Redesigning a nanobody against a Deinococcus colicin immunity protein

The target is a colicin immunity protein from Deinococcus, or possibly one domain of it: MDDSLNRDQLIALVRQLLQADVHDEDERGQILDTLQEQLLDPQLSDYIFWPDREMTAENIVDRARAYMPISLNWLPEQ

The starting nanobody, numbered sequentially along its chain: QVQLVESGGGSAQPGGSLRLSCAVSGSISNIFTMGWFRQAPGKQRELVARIFSVNGRINYADSVKGRFTISRDNGWNTVYLQSNSLKPEDSAVYYCNVKTFNNRPPSLDNYWGQGTQVTVSS

Modelled complex:
């Protein structure tokens, strides 16, 4: 089973969530769950539901994919 | 791109069964969801059942849980709705619905069948 989505598919799902007239809450919840399983950025929902003006689906996906979940506990002293 | 051909509608007695089918053609690897909606006269179209391709999860409307079963073939070429214990309130036009990924631009495309009438006598 393909558990990984490519960039275009992630953008398509984010774009679906950004549309104002989506009334199917079960579908919206499944899309968000799918995105949160694929994108590690803890601020993903903020980008989608409280976007800055001009925040696009592409920008949201690219920002979330650039997130670096590096544990600071292993970083050497600076 | 995606073409939907529905079959299996018709008349039934209360307590009876019907099996709806929807043949889906086009790029199967681009399927996001497949499902069935229905609309009775004077009412809004409502979800009956839906399968998500990414994780295989299924949604059912509360009104059909335990009576209806959605399924698909291994290739995502056909989606089925096995409708058991039919009630007069199940009478409606049933629509096949498919959402696919598109990449120019990246989006979900939404496809509807022409609908098939299900009539359960009172």
């Amino acid at each position: 089973m393909d558990d990984s989505l490519n960039r275009d598919q992630l953008i398509a799902l984010v774009r679906q969530l950004l549309q104002a007239d989506v009334h199917d809450e079960d579908e919206r919840g499944q899309i968000l769950d799918t995105l949160q399983e694929q994108l590690l950025d803890p601020q993903l929902s903020d980008y989608i539901f409280w976007p800055d003006r001009e925040m696009t689906a592409e920008n949201i996906v690219d920002r979330a994919r650039a997130y670096m979940p590096i544990s600071l506990n292993w970083l050497p002293e600076q | 791109q995606v073409q939907l051909v529905e079959s299996g509608g018709g008349s039934a007695q209360p307590g009876g069964s019907l099996r709806l089918s929807c043949a889906v053609s086009g790029s199967i690897s681009n399927i996001f969801t497949m499902g069935w909606f229905r609309q009775a006269p004077g009412k809004q179209r409502e979800l009956v059942a839906r399968i998500f391709s990414v994780n295989g999860r299924i949604n059912y409307a509360d009104s059909v849980k335990g009576r209806f079963t959605i399924s698909r073939d291994n290739g995502w070429n056909t989606v089925y709705l096995q409708s058991n214990s039919l009630k007069p309130e199940d009478s409606a036009v049933y629509y096949c619905n498919v959402k696919t990924f598109n990449n120019r631009p990246p989006s979900l495309d939404n496809y509807w069948g022409q609908g098939t009438q299900v009539t359960v006598s009172s």

The structures and binding effects described here are computed predictions, and none was measured.

The first step combined V54L in the nanobody's CDR2 with S107T in CDR3, and predicted binding was essentially unchanged. V54 had rested against the target's L5 and T34, whereas leucine kept only L5. Position 107 just grazed the target's A12 and R15 as either serine or threonine, and the nanobody's N103 lost its contact with target D8. These conservative replacements added nothing to the interface, and the starting design was kept.

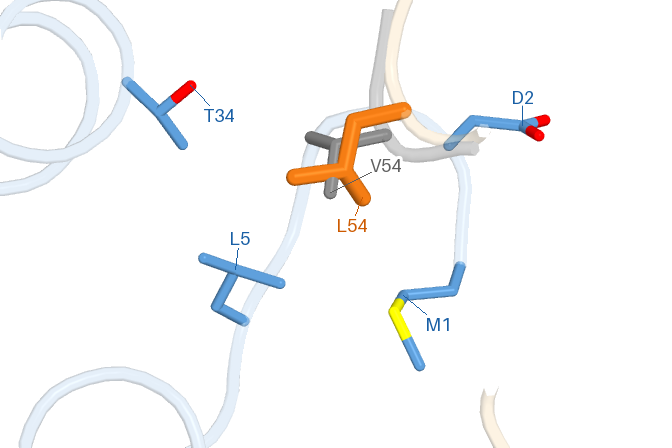
V54L near target M1, D2, L5 and T34, with the old side chain in gray, the new one in orange and target residues in blue. Dashes in these pictures mark polar contacts in a single prediction; the description keeps to bonds found in a majority of the models.

The next replacement, P106R in CDR3, was predicted to impair binding. Proline had sat against the target's D8 and I11, with its backbone hydrogen-bonded to R15. Arginine preserved those contacts and formed salt bridges with target D8 and E58, but it also brought its positive charge close to target R7, and the nanobody's N103 again came away from D8. Repulsion may have offset the salt bridges, and the loop may have missed the stiffness that proline's ring provides.

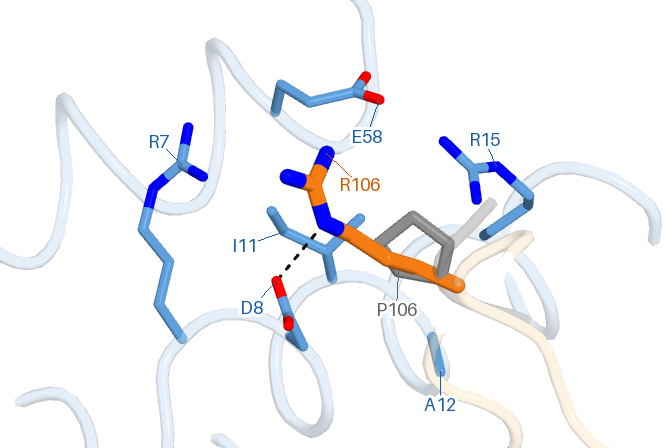
P106R among target R7, D8, I11, A12, R15 and E58.

R50E, in CDR2, was predicted to weaken binding severely. R50 had formed a salt bridge with the target's D24 and lain against E27. With glutamate there, the nanobody could not be placed reliably on the target. The likely explanation is that the replacement removed a complementary charge and pointed a negative one at an already acidic patch.

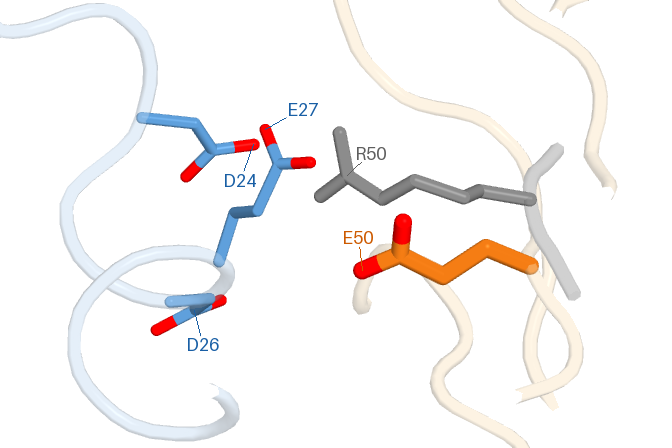
R50E beside target D24, D26 and E27.

The CDR3 pair N103Q and P106H was disfavored by the calculation. N103 had touched the target's D8, while glutamine found no lasting partner. Histidine retained proline's contacts with target D8, I11 and R15 and added hydrogen bonds to D8 and E58, and the nanobody's F101 picked up target L5. The contacts alone do not explain the decline. Either replacement could be responsible, though proline had once more given way to a more polar residue without benefit.

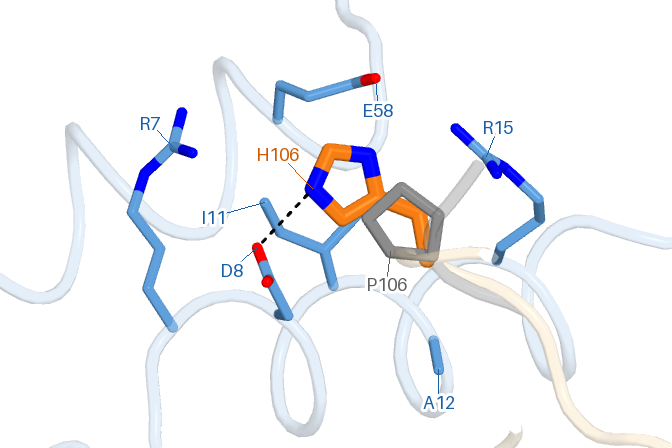
P106H among target R7, D8, I11, A12, R15 and E58.

For L108R, also in CDR3, the predicted effect was strongly negative. Leucine had nestled against L13 and Q16 on one of the target's helices, and the arginine variant had no dependable binding arrangement. A long, charged side chain is probably a poor substitute where a compact hydrocarbon covers another leucine.

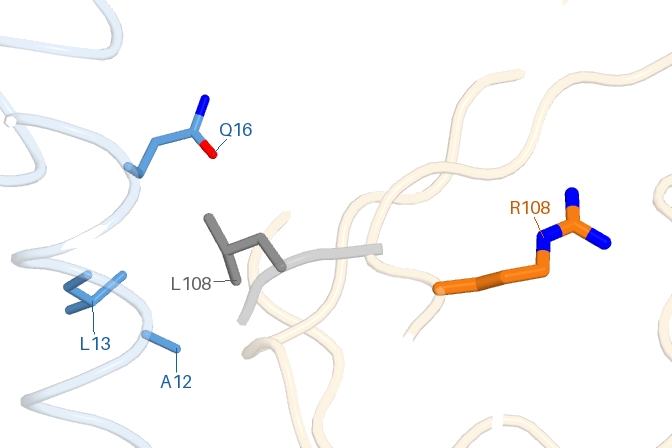
L108R, with the variant laid onto the earlier design's pose, beside target A12, L13 and Q16.

N30R, in CDR1, was predicted to strengthen binding. The asparagine had made no consistent contact with the target. Arginine reached the target's N-terminal loop, hydrogen-bonding to the backbone of D2 and S4 and also to Q9 in the adjoining helix, while the nanobody's F101 gained a contact with target L5. Arginine's length and its several hydrogen-bond donors suit exposed backbone carbonyls, and it may have helped hold this loop against the nanobody. This became the best design so far, and R30 was carried forward.

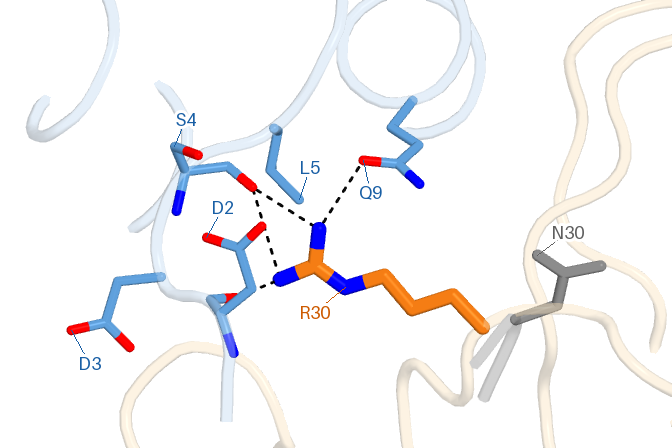
N30R beside target D2, D3, S4, L5 and Q9.

Making F101W and L108V together in CDR3 was predicted to diminish binding sharply. F101 had covered the target's L5, Q9, A12 and L13, with L108 next to it on L13 and Q16. The variant gave no trustworthy model of the complex. Tryptophan may have been too bulky or valine too short, and the paired change cannot separate the two. Keeping both side chains hydrophobic was evidently not enough.

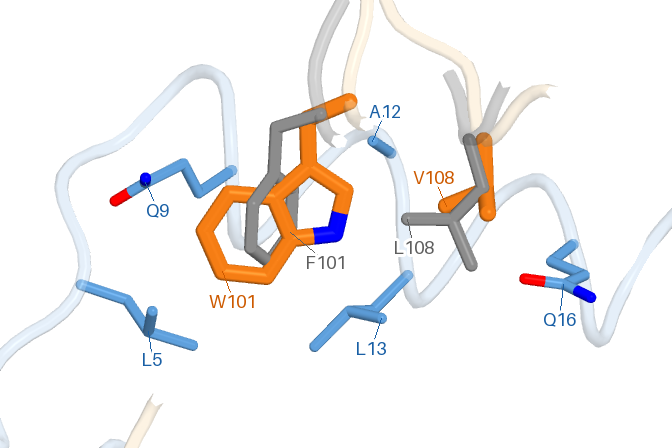
F101W and L108V with target L5, Q9, A12, L13 and Q16.

P106R was then tried on the design carrying R30, and it was again predicted to impair binding. Arginine made the same salt bridges with the target's D8 and E58 and came close to R7 as before. It kept the contacts with target I11 and R15, but not the one proline made with A12 in this design. The repeat suggests that these salt bridges do not repay the cost of replacing proline.

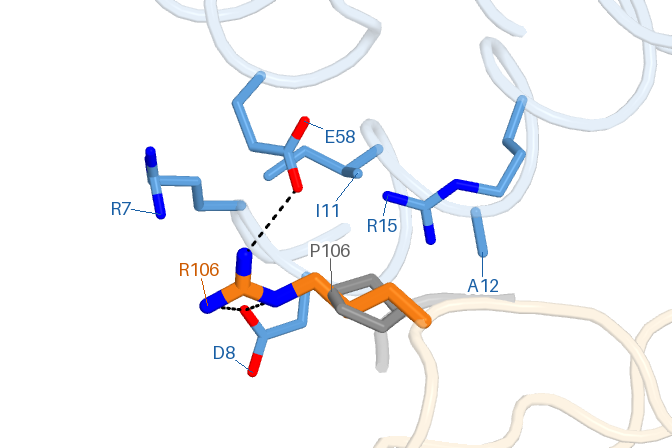
P106R in the R30 design, among target R7, D8, I11, A12, R15 and E58.

The calculation heavily disfavored L108Y. Leucine's fit against the target's L13 and Q16 gave way to a complex that could not be modelled with confidence. Tyrosine offers plenty of nonpolar surface, but its ring is flat, rigid and tipped with a hydroxyl. Alongside the arginine result, this suggests that the site depends on shape as well as on the absence of charge.

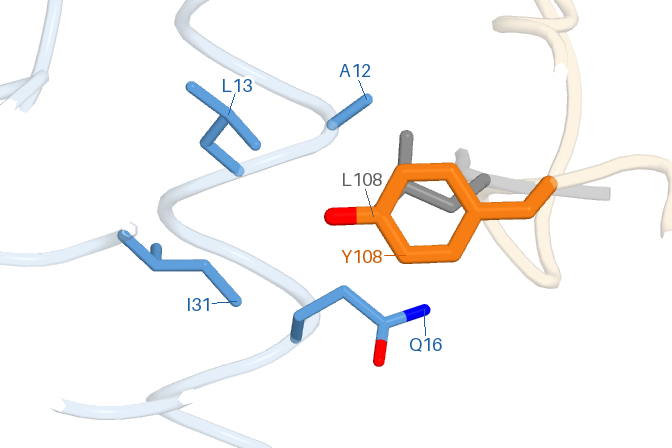
L108Y near target A12, L13, Q16 and I31.

The step pairing N103R with L108N was predicted to weaken binding greatly. In the best design so far, N103 only brushed the target's D8, while L108 still lay on L13 and Q16. The double variant had no reliable pose. Asparagine is close to leucine in size but polar, so the loss of nonpolar contact is a plausible cause, although the arginine's share is unknown.

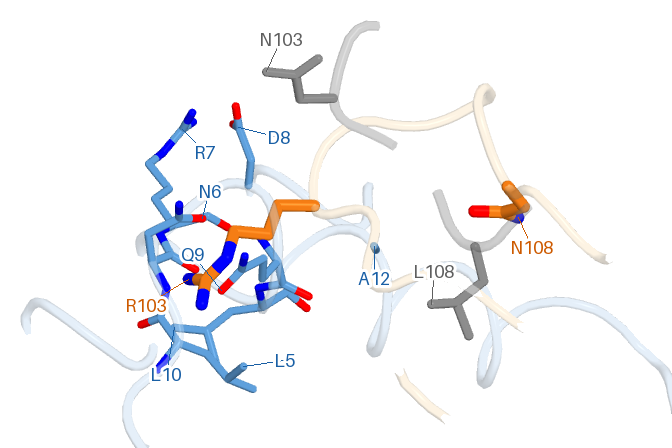
L108N and N103R, with the variant laid onto the earlier design's pose, near target L5, N6, R7, D8, Q9, L10 and A12.

R50G had a large negative effect on predicted binding. Removing the side chain eliminated the salt bridge with the target's D24 and the contact with E27, and the nanobody's F52 lost its hold on E27 as well. A new hydrogen bond from the nanobody's N55 to target E37 did not compensate. Because glycine brings no repelling charge, the result implies that arginine makes a contribution of its own here.

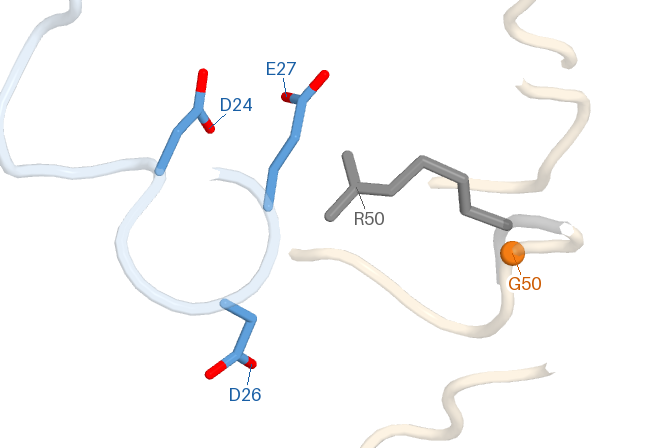
R50G beside target D24, D26 and E27.

R30N and P106Y, made together, were predicted to impair binding substantially. Returning to asparagine gave up the hydrogen bonds to the target's D2, S4 and Q9, leaving only a faint touch on Q9. Tyrosine at 106 lay against target D8, I11 and R15 and kept the backbone hydrogen bond to R15, but lacked proline's contact with A12. Undoing the earlier gain at position 30 probably accounts for part of the drop, and the loss of proline may have added to it.

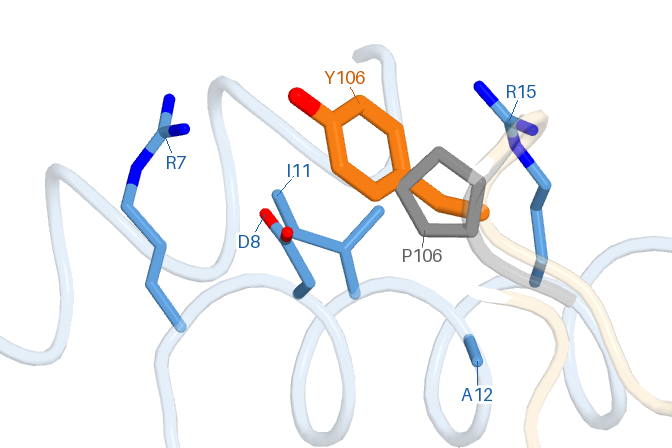
P106Y among target R7, D8, I11, A12 and R15.

V54H was predicted to diminish binding. Valine in this design touched the target's D3 and T34. Histidine touched both and L5 too, but the nanobody's F52 lost its contact with target E27. The larger, more polar ring may have sat less comfortably here and nudged CDR2, so reaching more of the target brought no advantage.

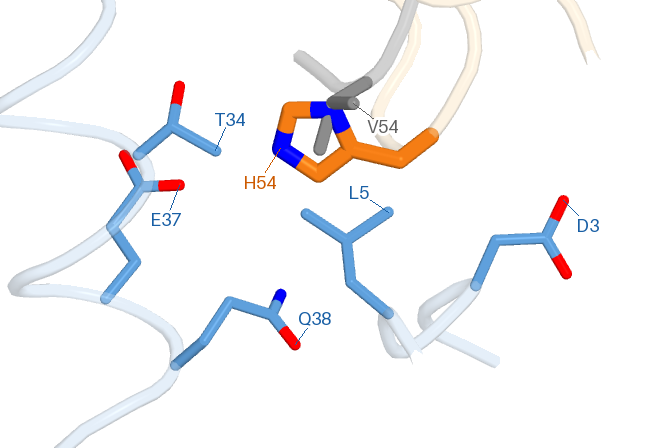
V54H near target D3, L5, T34, E37 and Q38.

N59S, in CDR2, was favored by the calculation. Asparagine had only skimmed the target's D26, E27 and Q30, whereas serine made a definite hydrogen bond to D26. Elsewhere on the nanobody, R50 gained a salt bridge with that same aspartate, and N55 gained a hydrogen bond to target Q30. The short hydroxyl side chain seems to have suited the carboxylate and may have left room for R50 to share it. S59 joined R30 in the best design so far.

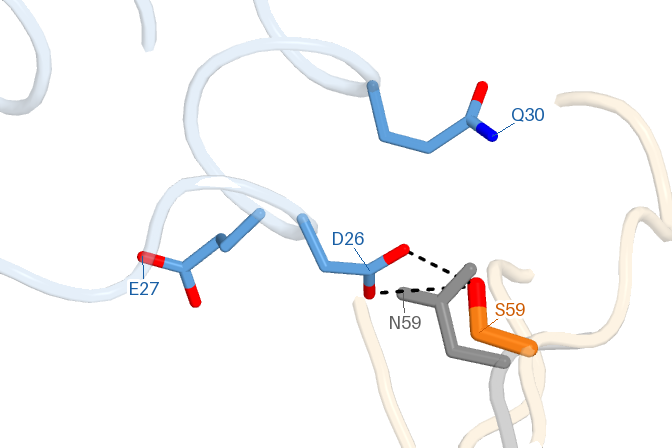
N59S beside target D26, E27 and Q30.

F32I, in CDR1, was predicted to weaken binding drastically. Phenylalanine had bridged the target's L13 and I31, which lie on separate helical stretches, and with isoleucine no convincing pose emerged. Isoleucine is also hydrophobic, but it is shorter and branches near the backbone, so it probably could not span the gap as the ring did.

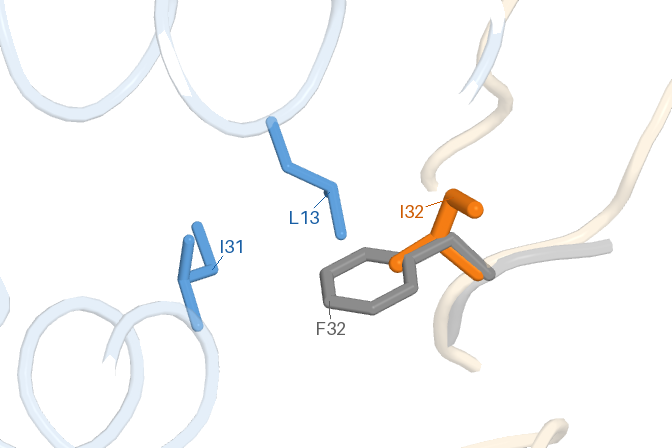
F32I, with the variant laid onto the earlier design's pose, beside target L13 and I31.

The calculation strongly disfavored R50V. Arginine had by now been forming salt bridges with both D24 and D26 of the target. With valine, the nanobody adopted a different pose, in which position 50 made only glancing contact with target P42. Acidic, minimal and hydrophobic replacements had all fared badly, which suggests that R50 helps anchor the nanobody on the acidic patch.

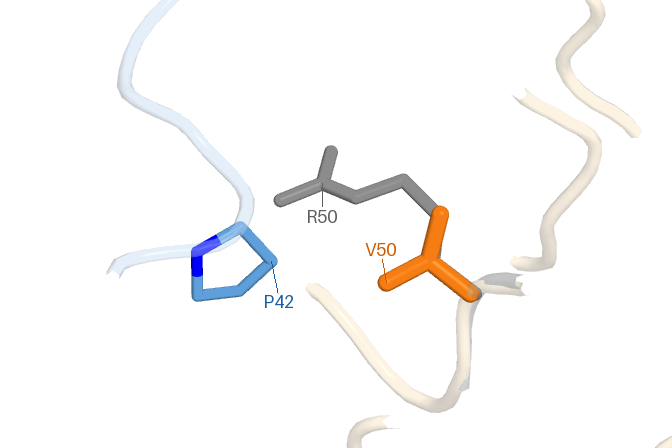
R50V, with the old binder laid onto the new pose, near target P42.

S107N left predicted binding about where it was. Like serine, asparagine stayed at the fringe of the target's A12 and R15. Together with the earlier threonine variant, this marks a position that tolerates small polar residues but gains little from them. Serine was kept.

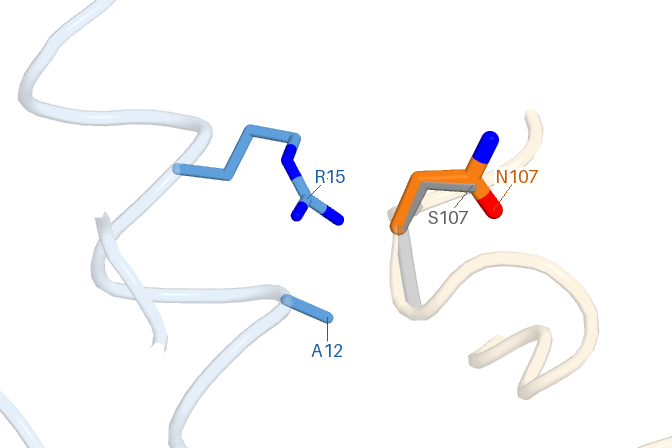
S107N near target A12 and R15.

The neighboring CDR2 replacements V54I and N55Y were predicted to boost binding. Isoleucine kept valine's contacts in this design, with the target's L5 and T34, and added D3. Tyrosine gave up asparagine's hydrogen bond to target Q30, but lay across D3, T34 and E37, hydrogen-bonded to Q38 and made a backbone hydrogen bond with D3. The nanobody's R57 lost its salt bridge with target D33. The pair apparently more than repaid these losses by spanning the target's N-terminal loop and the helix beside it, though neither replacement was tested alone. Both were carried forward.

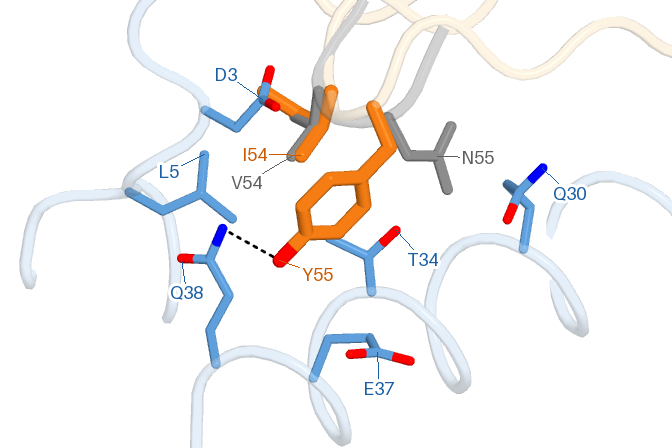
V54I and N55Y among target D3, L5, Q30, T34, E37 and Q38.

Combining R30T with Y55R was predicted to impair binding. Threonine lost arginine's hydrogen bonds to the target's D2, S4 and Q9, and the nanobody's F101 no longer touched target L5. Arginine at 55 kept the contacts with target D3 and formed a salt bridge with E37, but gave up tyrosine's contact with T34 and its hydrogen bond to Q38. Either set of losses could explain the result, and the new salt bridge did not make up for them.

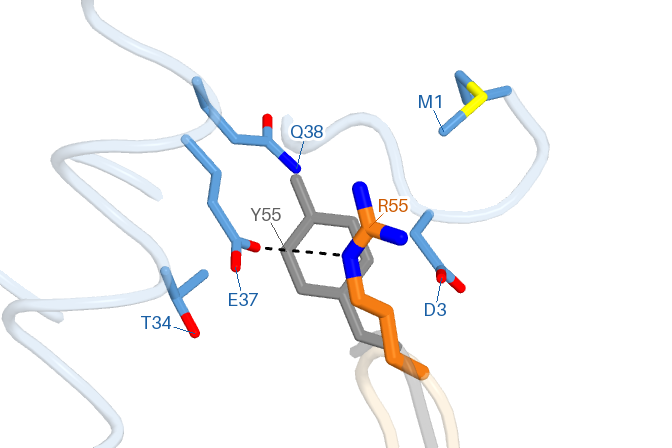
Y55R near target M1, D3, T34, E37 and Q38.

The best design overall carried N30R, V54I, N55Y and N59S. It was predicted to bind far better than the starting nanobody, with a confidently modelled interface.

Its sequence is: QVQLVESGGGSAQPGGSLRLSCAVSGSISRIFTMGWFRQAPGKQRELVARIFSIYGRISYADSVKGRFTISRDNGWNTVYLQSNSLKPEDSAVYYCNVKTFNNRPPSLDNYWGQGTQVTVSS

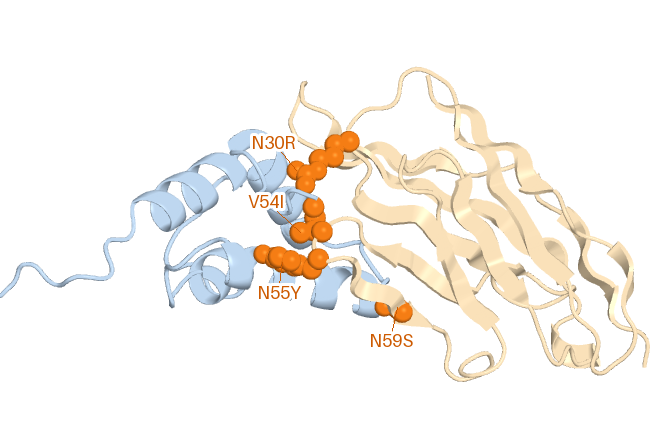
The whole final complex, with the target in pale blue, the nanobody in pale orange and the side chains that differ from the start as orange spheres.

Against this target, the predictions favor a closely fitted hydrophobic center around the target's L13. On the nanobody, that means phenylalanine at 32 reaching target L13 and I31, leucine at 108 on L13 and Q16, and phenylalanine at 101 across L5, Q9, A12 and L13, although F101 was never changed alone. Proline was preferred at 106, against target D8 and I11.

At the target's acidic patch, the predictions favor arginine at nanobody position 50 for D24 and D26, with a small hydroxyl at 59 for D26. The nanobody's K99 pairs with target E27, F52 rests on E27 and Q30, R57 hydrogen-bonds to Q30, and framework L47 touches D26, but none of these was varied. The target's N-terminal loop is best met by a long hydrogen-bond donor, arginine, at 30, and by isoleucine with tyrosine at 54 and 55, which also cover target T34, E37 and Q38.

The calculations argue against removing or reversing the charge at nanobody position 50, altering the shape or polarity of the hydrophobic center, putting histidine at 54, or trading proline 106 for extra polar contacts. The gains came where lightly engaged positions in CDR1 and CDR2 made fuller contact with the target while the existing anchors stayed in place.